# Antibody substitutions against a Haloferacales winged helix-turn-helix domain

Target, a winged helix-turn-helix domain from Haloferacales: MYNPTNRSLGPLSGDAYEILLTAIEPSEGIAPEKALGNLREEGFSDGDAEFAIERLLLRGYLYEVDGELFITERAGSSSE

Starting Fv, with heavy (HC) and light (LC) chains each numbered sequentially: VH: QVQLQESGPGLVKPSETLSLTCTVSGGSSSFRDVRWGWIRQPPGKGLEWIGSITEDGITFYNPSLKSRVTISVDTSKNQFSLKMNSMTAADTAVYYCARDQLEVGFSLGIRAINGLDYWGQGTLVTVSS VL: QSALTQPPSVSGAPGQRVAISCTGSSANIGSRSSVHWYQQLPRTAPKLLIYGSSNRASGVPDRFSGSQSGTSASLVITGLQPEDEADYFCQSYAGGPNYQVFGTGTKVTVL

The predicted pose of the binder on its target:
């Protein structure tokens, strides 16, 4: 079902985003293999984990710098 | 195929706000899995990226402009927009909208970017009293 | 913020080879960022020429090629043609969340 914060994401990518929010400290990067590992520990198949991360990158919820993944800070998000 | 067209006033007074709209049309005009950007070029000078936006309204801004720029998207109208406050003569430029086609995959690295593959024709904005 | 450095101009006779450098830093090109190249003919919008450092965009002749090494990238035009007279810009990320930066631009003149 839709995540209230990310209602345009599908369930798979929304769940991945919530998991990564707890795994990645604000303004800190995480290695892609470690992010995949975090998702696999929560029951994602390898394919689903890669798909979810790629989708979060495409939609802008994550960004990449120097081979590490970061959570995008959301300016303009009202009430939250 | 995909076509982008900038629209808005060509003349803005100093200290006022520029407001431009880019309308996306043609075959693959979907806002899914692409980003939309604004770029400007002062006459006779180089290109400067202003910012980009995703279909979810997530924005990325040039840090030197961020304090006075707002980009928004209206997917129901196939449009995205630029507002730039506090215009000065230094902001006189041709303003372009463009599509940023992304490619992401672990075999290409975490993120492979295809670049700005479709551009509008550009609109000259002059800041003058 | 910081523009990528390109030579202001290069020139060559028809049929010759010209090369355009694009110099950045470890914070952009050197961080495994892909470099894109754009051609801008007089009074027209830029057109994507090379993406991902070495891939030609659709319809681009194979006399255009790109490469990247370290903190620099290069665009090479072989068999220079009169219609190649244009401005050329490189582009990469510049650290931070998806910030993009263009090169200073190079005018190619065909003698």
């Amino acid at each position: 079902m839709y995540n209230p914060t990310n209602r345009s994401l599908g369930p798979l990518s929304g769940d991945a985003y919530e998991i990564l929010l707890t795994a990645i400290e604000p303004s800190e990067g995480i290695a892609p293999e470690k992010a995949l590992g975090n998702l696999r520990e929560e029951g994602f198949s390898d394919g689903d984990a890669e798909f979810a991360i790629e989708r979060l990158l495409l939609r802008g919820y994550l960004y990449e710098v120097d081979g590490e993944l970061f959570i995008t800070e959301r300016a303009g998000s009202s009430s939250e | 195929q995909v076509q982008l067209q900038e629209s808005g006033p060509g003349l803005v007074k100093p200290s006022e706000t520029l407001s431009l709209t880019c309308t996306v049309s043609g075959g693959s005009s979907s806002f899914r899995d692409v980003r939309w950007g604004w770029i400007r070029q002062p006459p006779g000078k180089g290109l400067e990226w202003i910012g980009s936006i995703t279909e979810d309204g997530i924005t990325f801004y040039n840090p030197s402009l961020k304090s006075r720029v707002t980009i928004s998207v209206d997917t129901s109208k196939n449009q995205f927009s630029l507002k730039m406050n506090s215009m000065t003569a230094a902001d006189t430029a041709v303003y372009y909208c463009a599509r940023d086609q992304l490619e992401v995959g672990f075999s290409l690295g975490i993120r492979a970017i295809n670049g700005l593959d479709y551009w509008g024709q550009g609109t000259l904005v002059t800041v003058s009293s | 913020q910081s523009a990528l450095t390109q030579p202001p101009s290069v020139s060559g006779a028809p049929g010759q080879r010209v090369a355009i450098s694009c110099t950045g830093s470890s914070a952009n090109i050197g961080s495994r960022s892909s470099v894109h190249w754009y051609q801008q003919l007089p009074r027209t919008a830029p057109k994507l020429l090379i993406y991902g450092s070495s891939n030609r965009a659709s319809g681009v002749p194979d006399r255009f090629s790109g490469s990247q090494s370290g903190t620099s990238a290069s665009l090479v035009i072989t068999g220079l043609q009169p219609e190649d007279e244009a401005d050329y810009f490189c582009q990469s990320y510049a650290g931070g969340p998806n910030y993009q930066v263009f090169g200073t631009g190079t005018k190619v003149t065909v003698l």

All structures and binding effects here are computed, and no antibody was made or tested.

## HC CDR2 and CDR3

HC D56 forms a salt bridge with target R59, hydrogen-bonds to S8 and Y61, and rests against Y61. What does HC D56E do?

Result: A large predicted loss. The model cannot place the mutant reliably. The charge is unchanged, so the extra methylene probably pushes the carboxylate out of a closely fitted polar network.

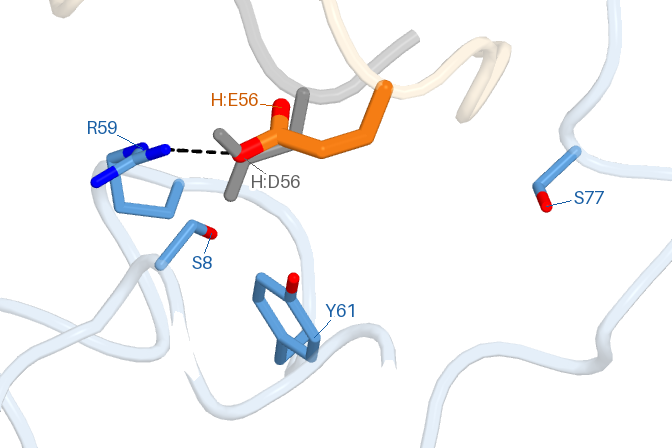
HC D56E near target S8, R59, Y61 and S77, with the old side chain gray, the new one orange and target residues blue. Only one of the repeated predictions is pictured each time, with dashes for its possible hydrogen bonds; the text follows the consensus of the predictions, so the two can differ.

HC F60 lies against target G60 and T72, while HC R111 grazes E64. How does HC F60W/R111L fare?

Result: Predicted affinity falls. HC W60 keeps only G60, and HC L111 has no lasting contact. HC I110 also loses target E64, and LC P97 loses Y63. Either the bulkier ring or the missing positive charge could be responsible.

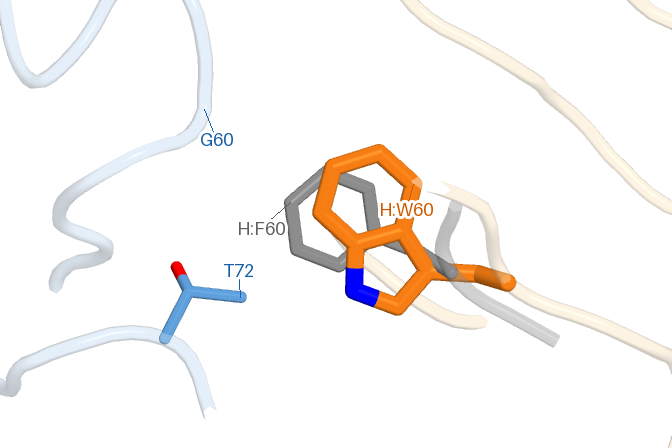
HC F60W beside target G60 and T72.

HC G105 brushes target E54, and LC S26 brushes D66. What follows from HC G105F/LC S26N?

Result: The modelled interaction gets weaker. HC F105 still only skims E54, LC N26 loses D66, and the antibody shifts, separating LC P97 from target Y63. The ring may disturb the loop without finding a surface to cover.

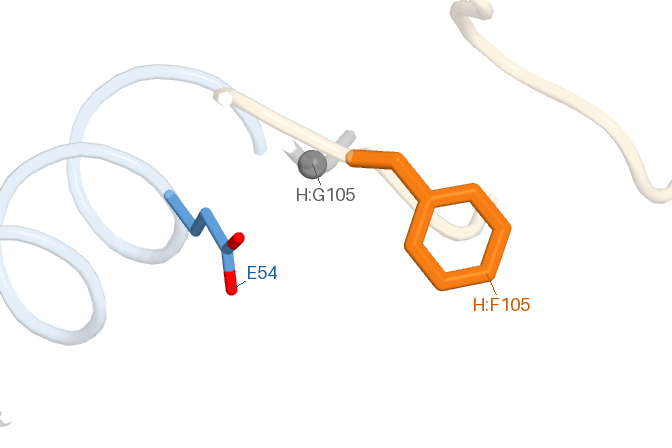
HC G105F beside target E54.

## HC CDR1, CDR3 and the helix around target L57

HC R35 hydrogen-bonds to the target's L57 backbone, and HC I110 sits against P32, L57, E64 and L69. What happens with HC R35F/I110L?

Result: The mutant is predicted to bind more tightly and becomes the baseline. HC F35 gives up the hydrogen bond and lightly meets L57, L58 and G60. HC L110 keeps P32, E64 and L69, and HC I58 gains target T72. Removing a charge beside the target's leucines may help, but neither substitution is tried alone.

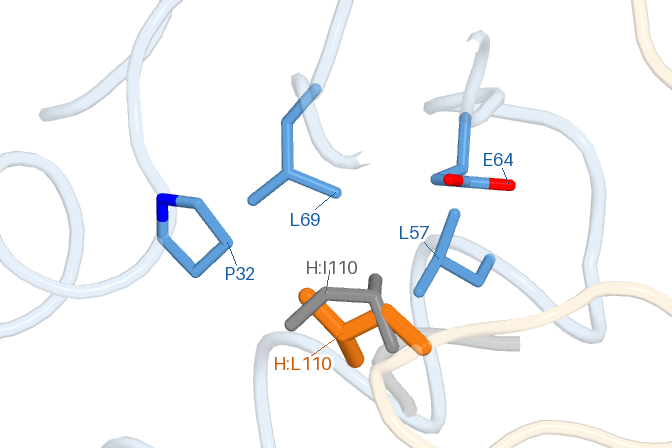
HC I110L among target P32, L57, E64 and L69.

HC D33 pairs with target R55. HC F106 covers L36, E50, I53 and E54, and its backbone hydrogen-bonds to E54. How does HC D33L/F106N compare?

Result: The mutant is far less likely to bind, by the model, and has no dependable docking position. It removes both a salt bridge and a broad aromatic contact, so either loss could matter.

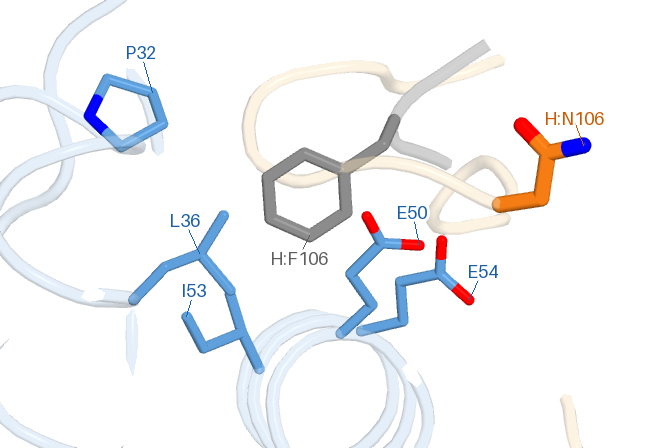
HC F106N, overlaid on the baseline pose, near target P32, L36, E50, I53 and E54.

HC G105 makes only glancing contact with target E54. What is the effect of HC G105S?

Result: Predicted affinity is essentially unchanged, and the baseline keeps glycine. Serine meets E54 just as lightly, suggesting that a small side chain fits here but adds little.

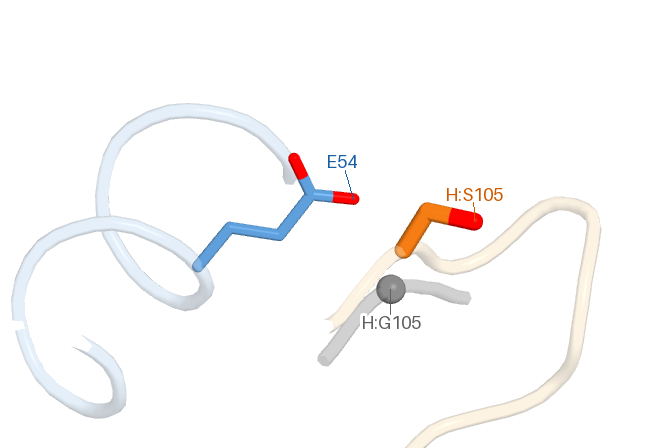
HC G105S beside target E54.

## LC CDR3 and the HC contacts with target residues 54 to 60

LC G96 just reaches target V65. What does LC G96D do?

Result: The mutant is predicted to bind more weakly. The faint V65 contact persists, so contacts do not explain the drop. Aspartate may be repelled by target E64 and D66, or the loop may need glycine's flexibility.

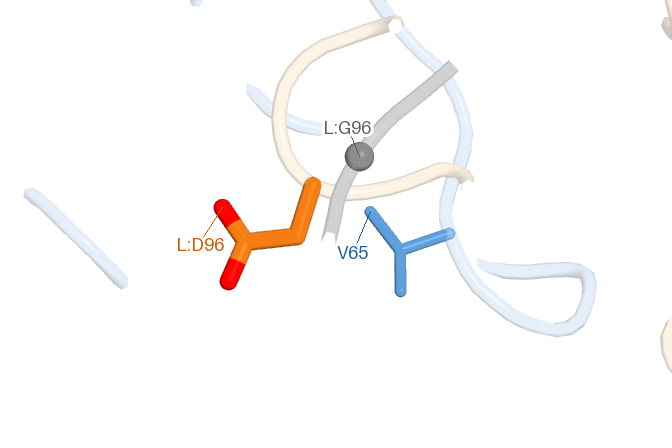
LC G96D beside target V65.

HC T54 leans on target R59 and hydrogen-bonds to its backbone, while HC G105 skims E54. What comes of HC T54W/G105Y?

Result: Predicted affinity falls steeply, and the model finds no convincing arrangement. Tryptophan removes threonine's hydroxyl and probably crowds R59, though the tyrosine may share the blame.

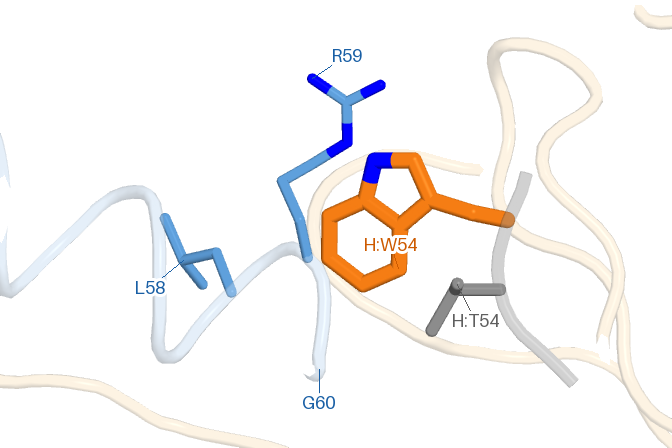
HC T54W near target L58, R59 and G60.

LC P97 rests on target Y63. How does LC P97Y fare?

Result: A predicted loss. Tyrosine contacts L57 and E64 instead, while HC V104 loses target E54 and L57, and HC L110 loses L69. The larger ring appears to intrude on surface that HC CDR3 already uses.

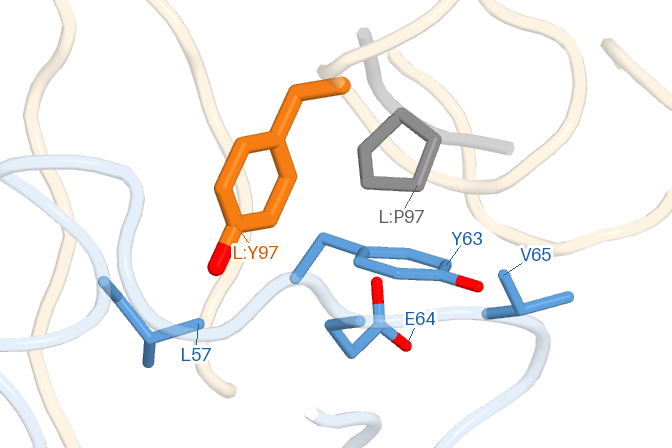
LC P97Y near target L57, Y63, E64 and V65.

HC F35 lightly touches target L57, L58 and G60, and LC G95 has no consistent partner. What happens with HC F35Y/LC G95N?

Result: The modelled interaction gets stronger, and both substitutions join the baseline. HC Y35 restores the hydrogen bond to the L57 backbone, presumably through its uncharged hydroxyl, and LC N95 settles against V65. Either contact could account for the gain.

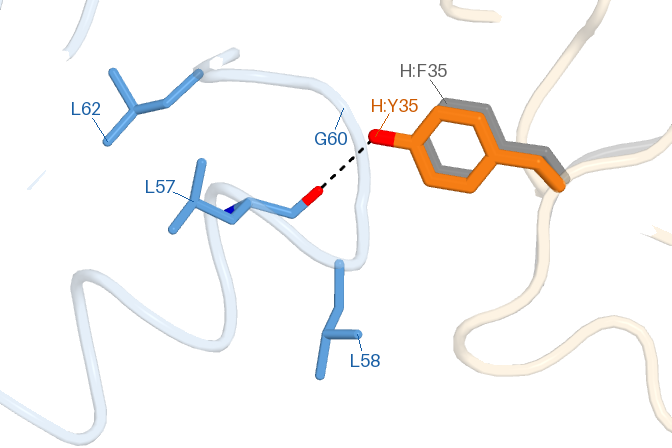
HC F35Y near target L57, L58, G60 and L62.

HC D33 forms a salt bridge with target R55 and lies against L58. What does HC D33L do alone?

Result: The mutant is predicted to bind far more weakly, with no reliable placement. This substitution is therefore damaging even with HC F106 intact. Leucine could suit L58, but it cannot pair with R55, which likely explains the loss.

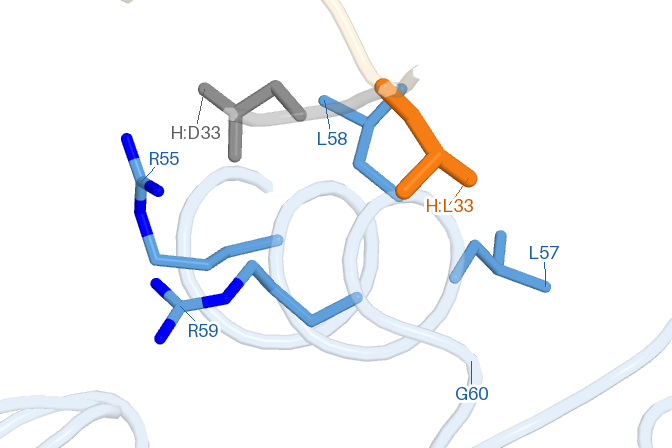
HC D33L, overlaid on the baseline pose, near target R55, L57, L58, R59 and G60.

## HC CDR3 and neighbouring CDR2

HC G115 makes no sustained contact with the target. What is the effect of HC G115Y?

Result: Predicted affinity rises, making this mutant the baseline. The tyrosine also stays clear of the target. However, HC L102 gains target L57 and the HC A112 backbone hydrogen-bonds to E64, while HC F60 loses G60. The benefit is probably indirect, through the shape or rigidity of CDR3.

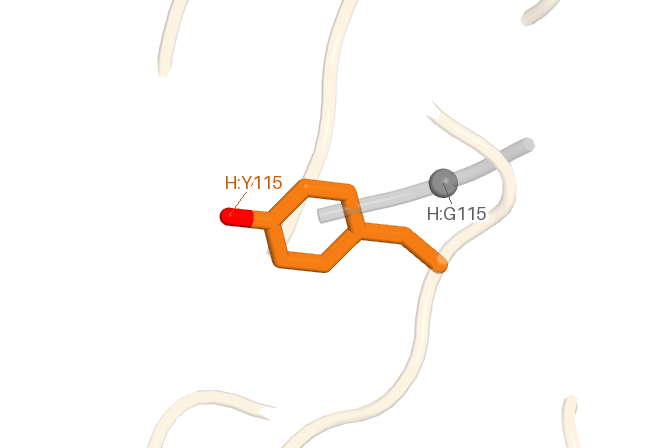
HC G115Y, with no target residue close enough to draw.

HC I58 lies over target G60 and Y61, and HC L110 contacts P32, L57, E64 and L69. How does HC I58T/L110F compare?

Result: The mutant is less likely to bind, by the model. HC T58 trades Y61 for a hydrogen bond to R74, and HC F110 keeps the same partners. HC D33 gains a salt bridge to target R59, but the positive HC R32 also approaches that arginine, and HC A112 loses its bond to E64. Reduced cover of Y61 or crowding by the ring may outweigh the new bonds.

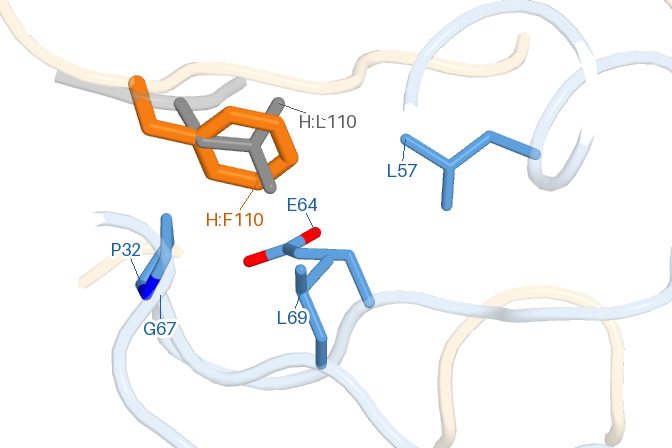
HC L110F near target P32, L57, E64, G67 and L69.

HC L102 sits against target L57 and L58, and HC F106 against E50, I53 and E54. What follows from HC L102R/F106K?

Result: The modelled interaction weakens. HC R102 hydrogen-bonds to the L57 backbone and keeps L58, but HC K106 only grazes E54. The antibody shifts, HC Y35 moves its hydrogen bond to the target's G60 backbone, and HC T54 loses R59. Long charged side chains seem a poor match for this partly nonpolar face, despite its glutamates.

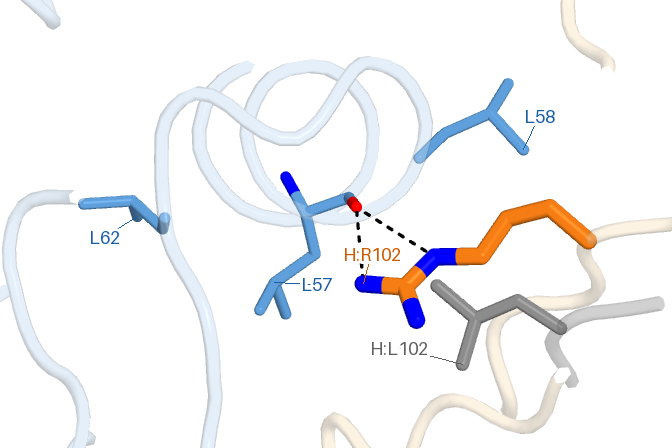
HC L102R near target L57, L58 and L62.

HC F106 spans target E50, I53 and E54. What does HC F106W do?

Result: Predicted affinity holds level, so the baseline stands. Tryptophan keeps those partners, reaches L36 and hydrogen-bonds to E54. HC D33 also gains target R59, and LC N98 gains Y63. The site seems to have room for a larger ring, but the added contacts bring no clear benefit.

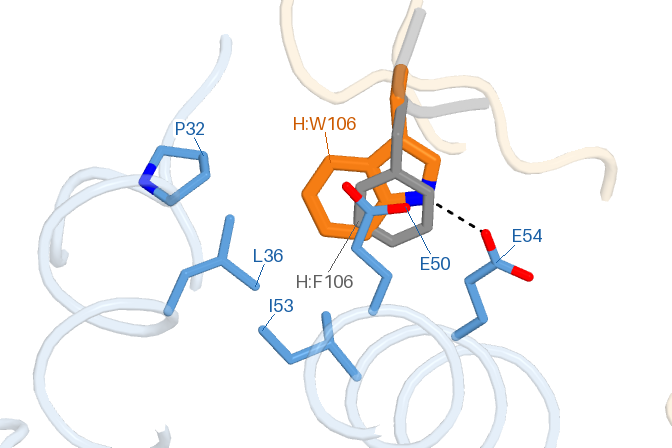
HC F106W near target P32, L36, E50, I53 and E54.

HC E55 lies along target R59 and forms a salt bridge with it. How does HC E55P fare?

Result: The mutant is predicted to bind more weakly. Proline makes no lasting contact, and HC R32 comes close to the like-charged R59. The lost charge pairing is the likely cause, though proline may also strain the loop.

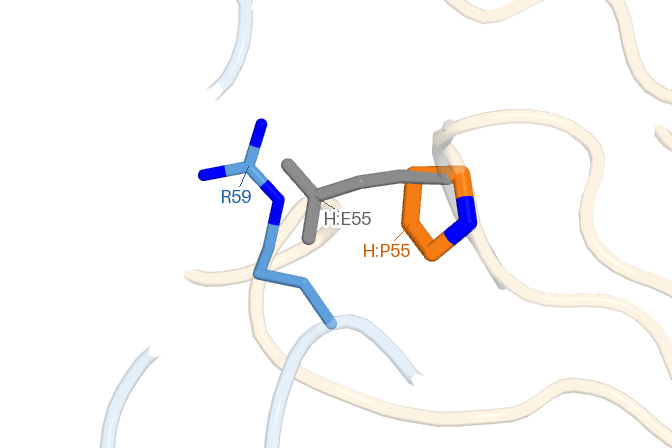
HC E55P beside target R59.

HC F106 covers target E50, I53 and E54, while HC R111 brushes E64. What happens with HC F106H/R111K?

Result: The model sees no real change, and the baseline stays. HC H106 contacts only E54 but hydrogen-bonds to it, and HC K111 still brushes E64. HC L110 exchanges target P32 and L69 for I53. The polar bond may offset the smaller ring's reduced coverage.

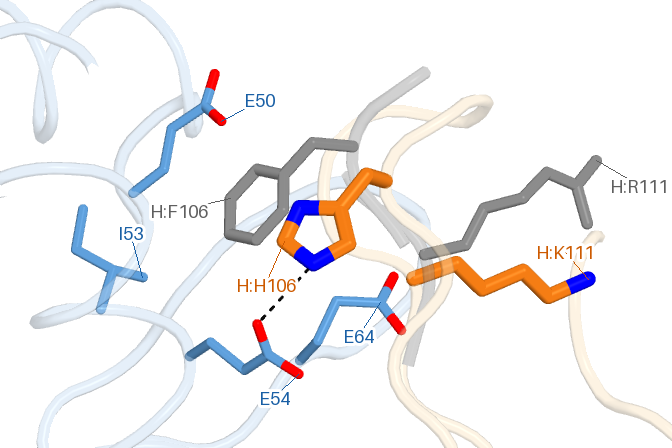
HC F106H/R111K near target E50, I53, E54 and E64.

## The whole interface

The best design carries HC R35Y/I110L/G115Y and LC G95N. It has a confidently modelled interface and is predicted to bind much more tightly than the start.

Final sequence: VH: QVQLQESGPGLVKPSETLSLTCTVSGGSSSFRDVYWGWIRQPPGKGLEWIGSITEDGITFYNPSLKSRVTISVDTSKNQFSLKMNSMTAADTAVYYCARDQLEVGFSLGLRAINYLDYWGQGTLVTVSS VL: QSALTQPPSVSGAPGQRVAISCTGSSANIGSRSSVHWYQQLPRTAPKLLIYGSSNRASGVPDRFSGSQSGTSASLVITGLQPEDEADYFCQSYANGPNYQVFGTGTKVTVL

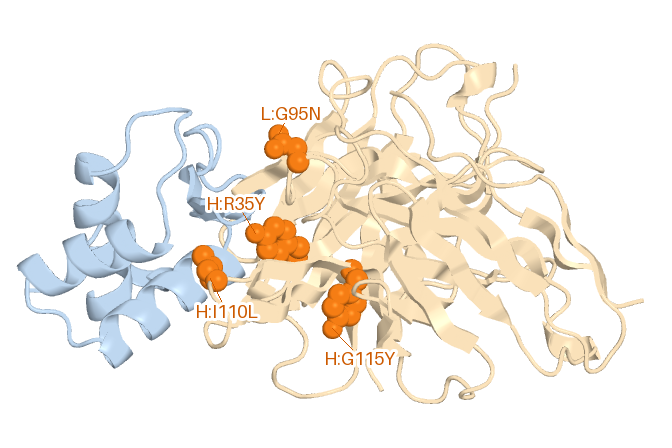
The final complex, with the target pale blue, the antibody pale orange and side chains that differ from the start as orange spheres.

The predictions favor acidic side chains facing the target's arginines: HC D33 for R55, and HC E55 and D56 for R59, with aspartate's short reach preferred at HC 56. They also favor hydrogen bonds to the target backbone, from HC Y35 to L57, HC T54 to R59 and LC R32 to D66.

Nonpolar side chains carry much of the rest. HC L102, V104 and L110 surround target L57, HC I58 covers Y61, and compact LC P97 meets Y63. HC 106 accepts several rings against the helix at E54, and tyrosine at HC 115 appears to support CDR3 from behind the interface.

The modelled losses argue against removing or lengthening those acids, adding an acid at LC 96, or enlarging LC 97. Bulky rings at HC 54 and 105 and positive charges at HC 102 and 106 also look unfavorable, although each was tried only alongside another substitution.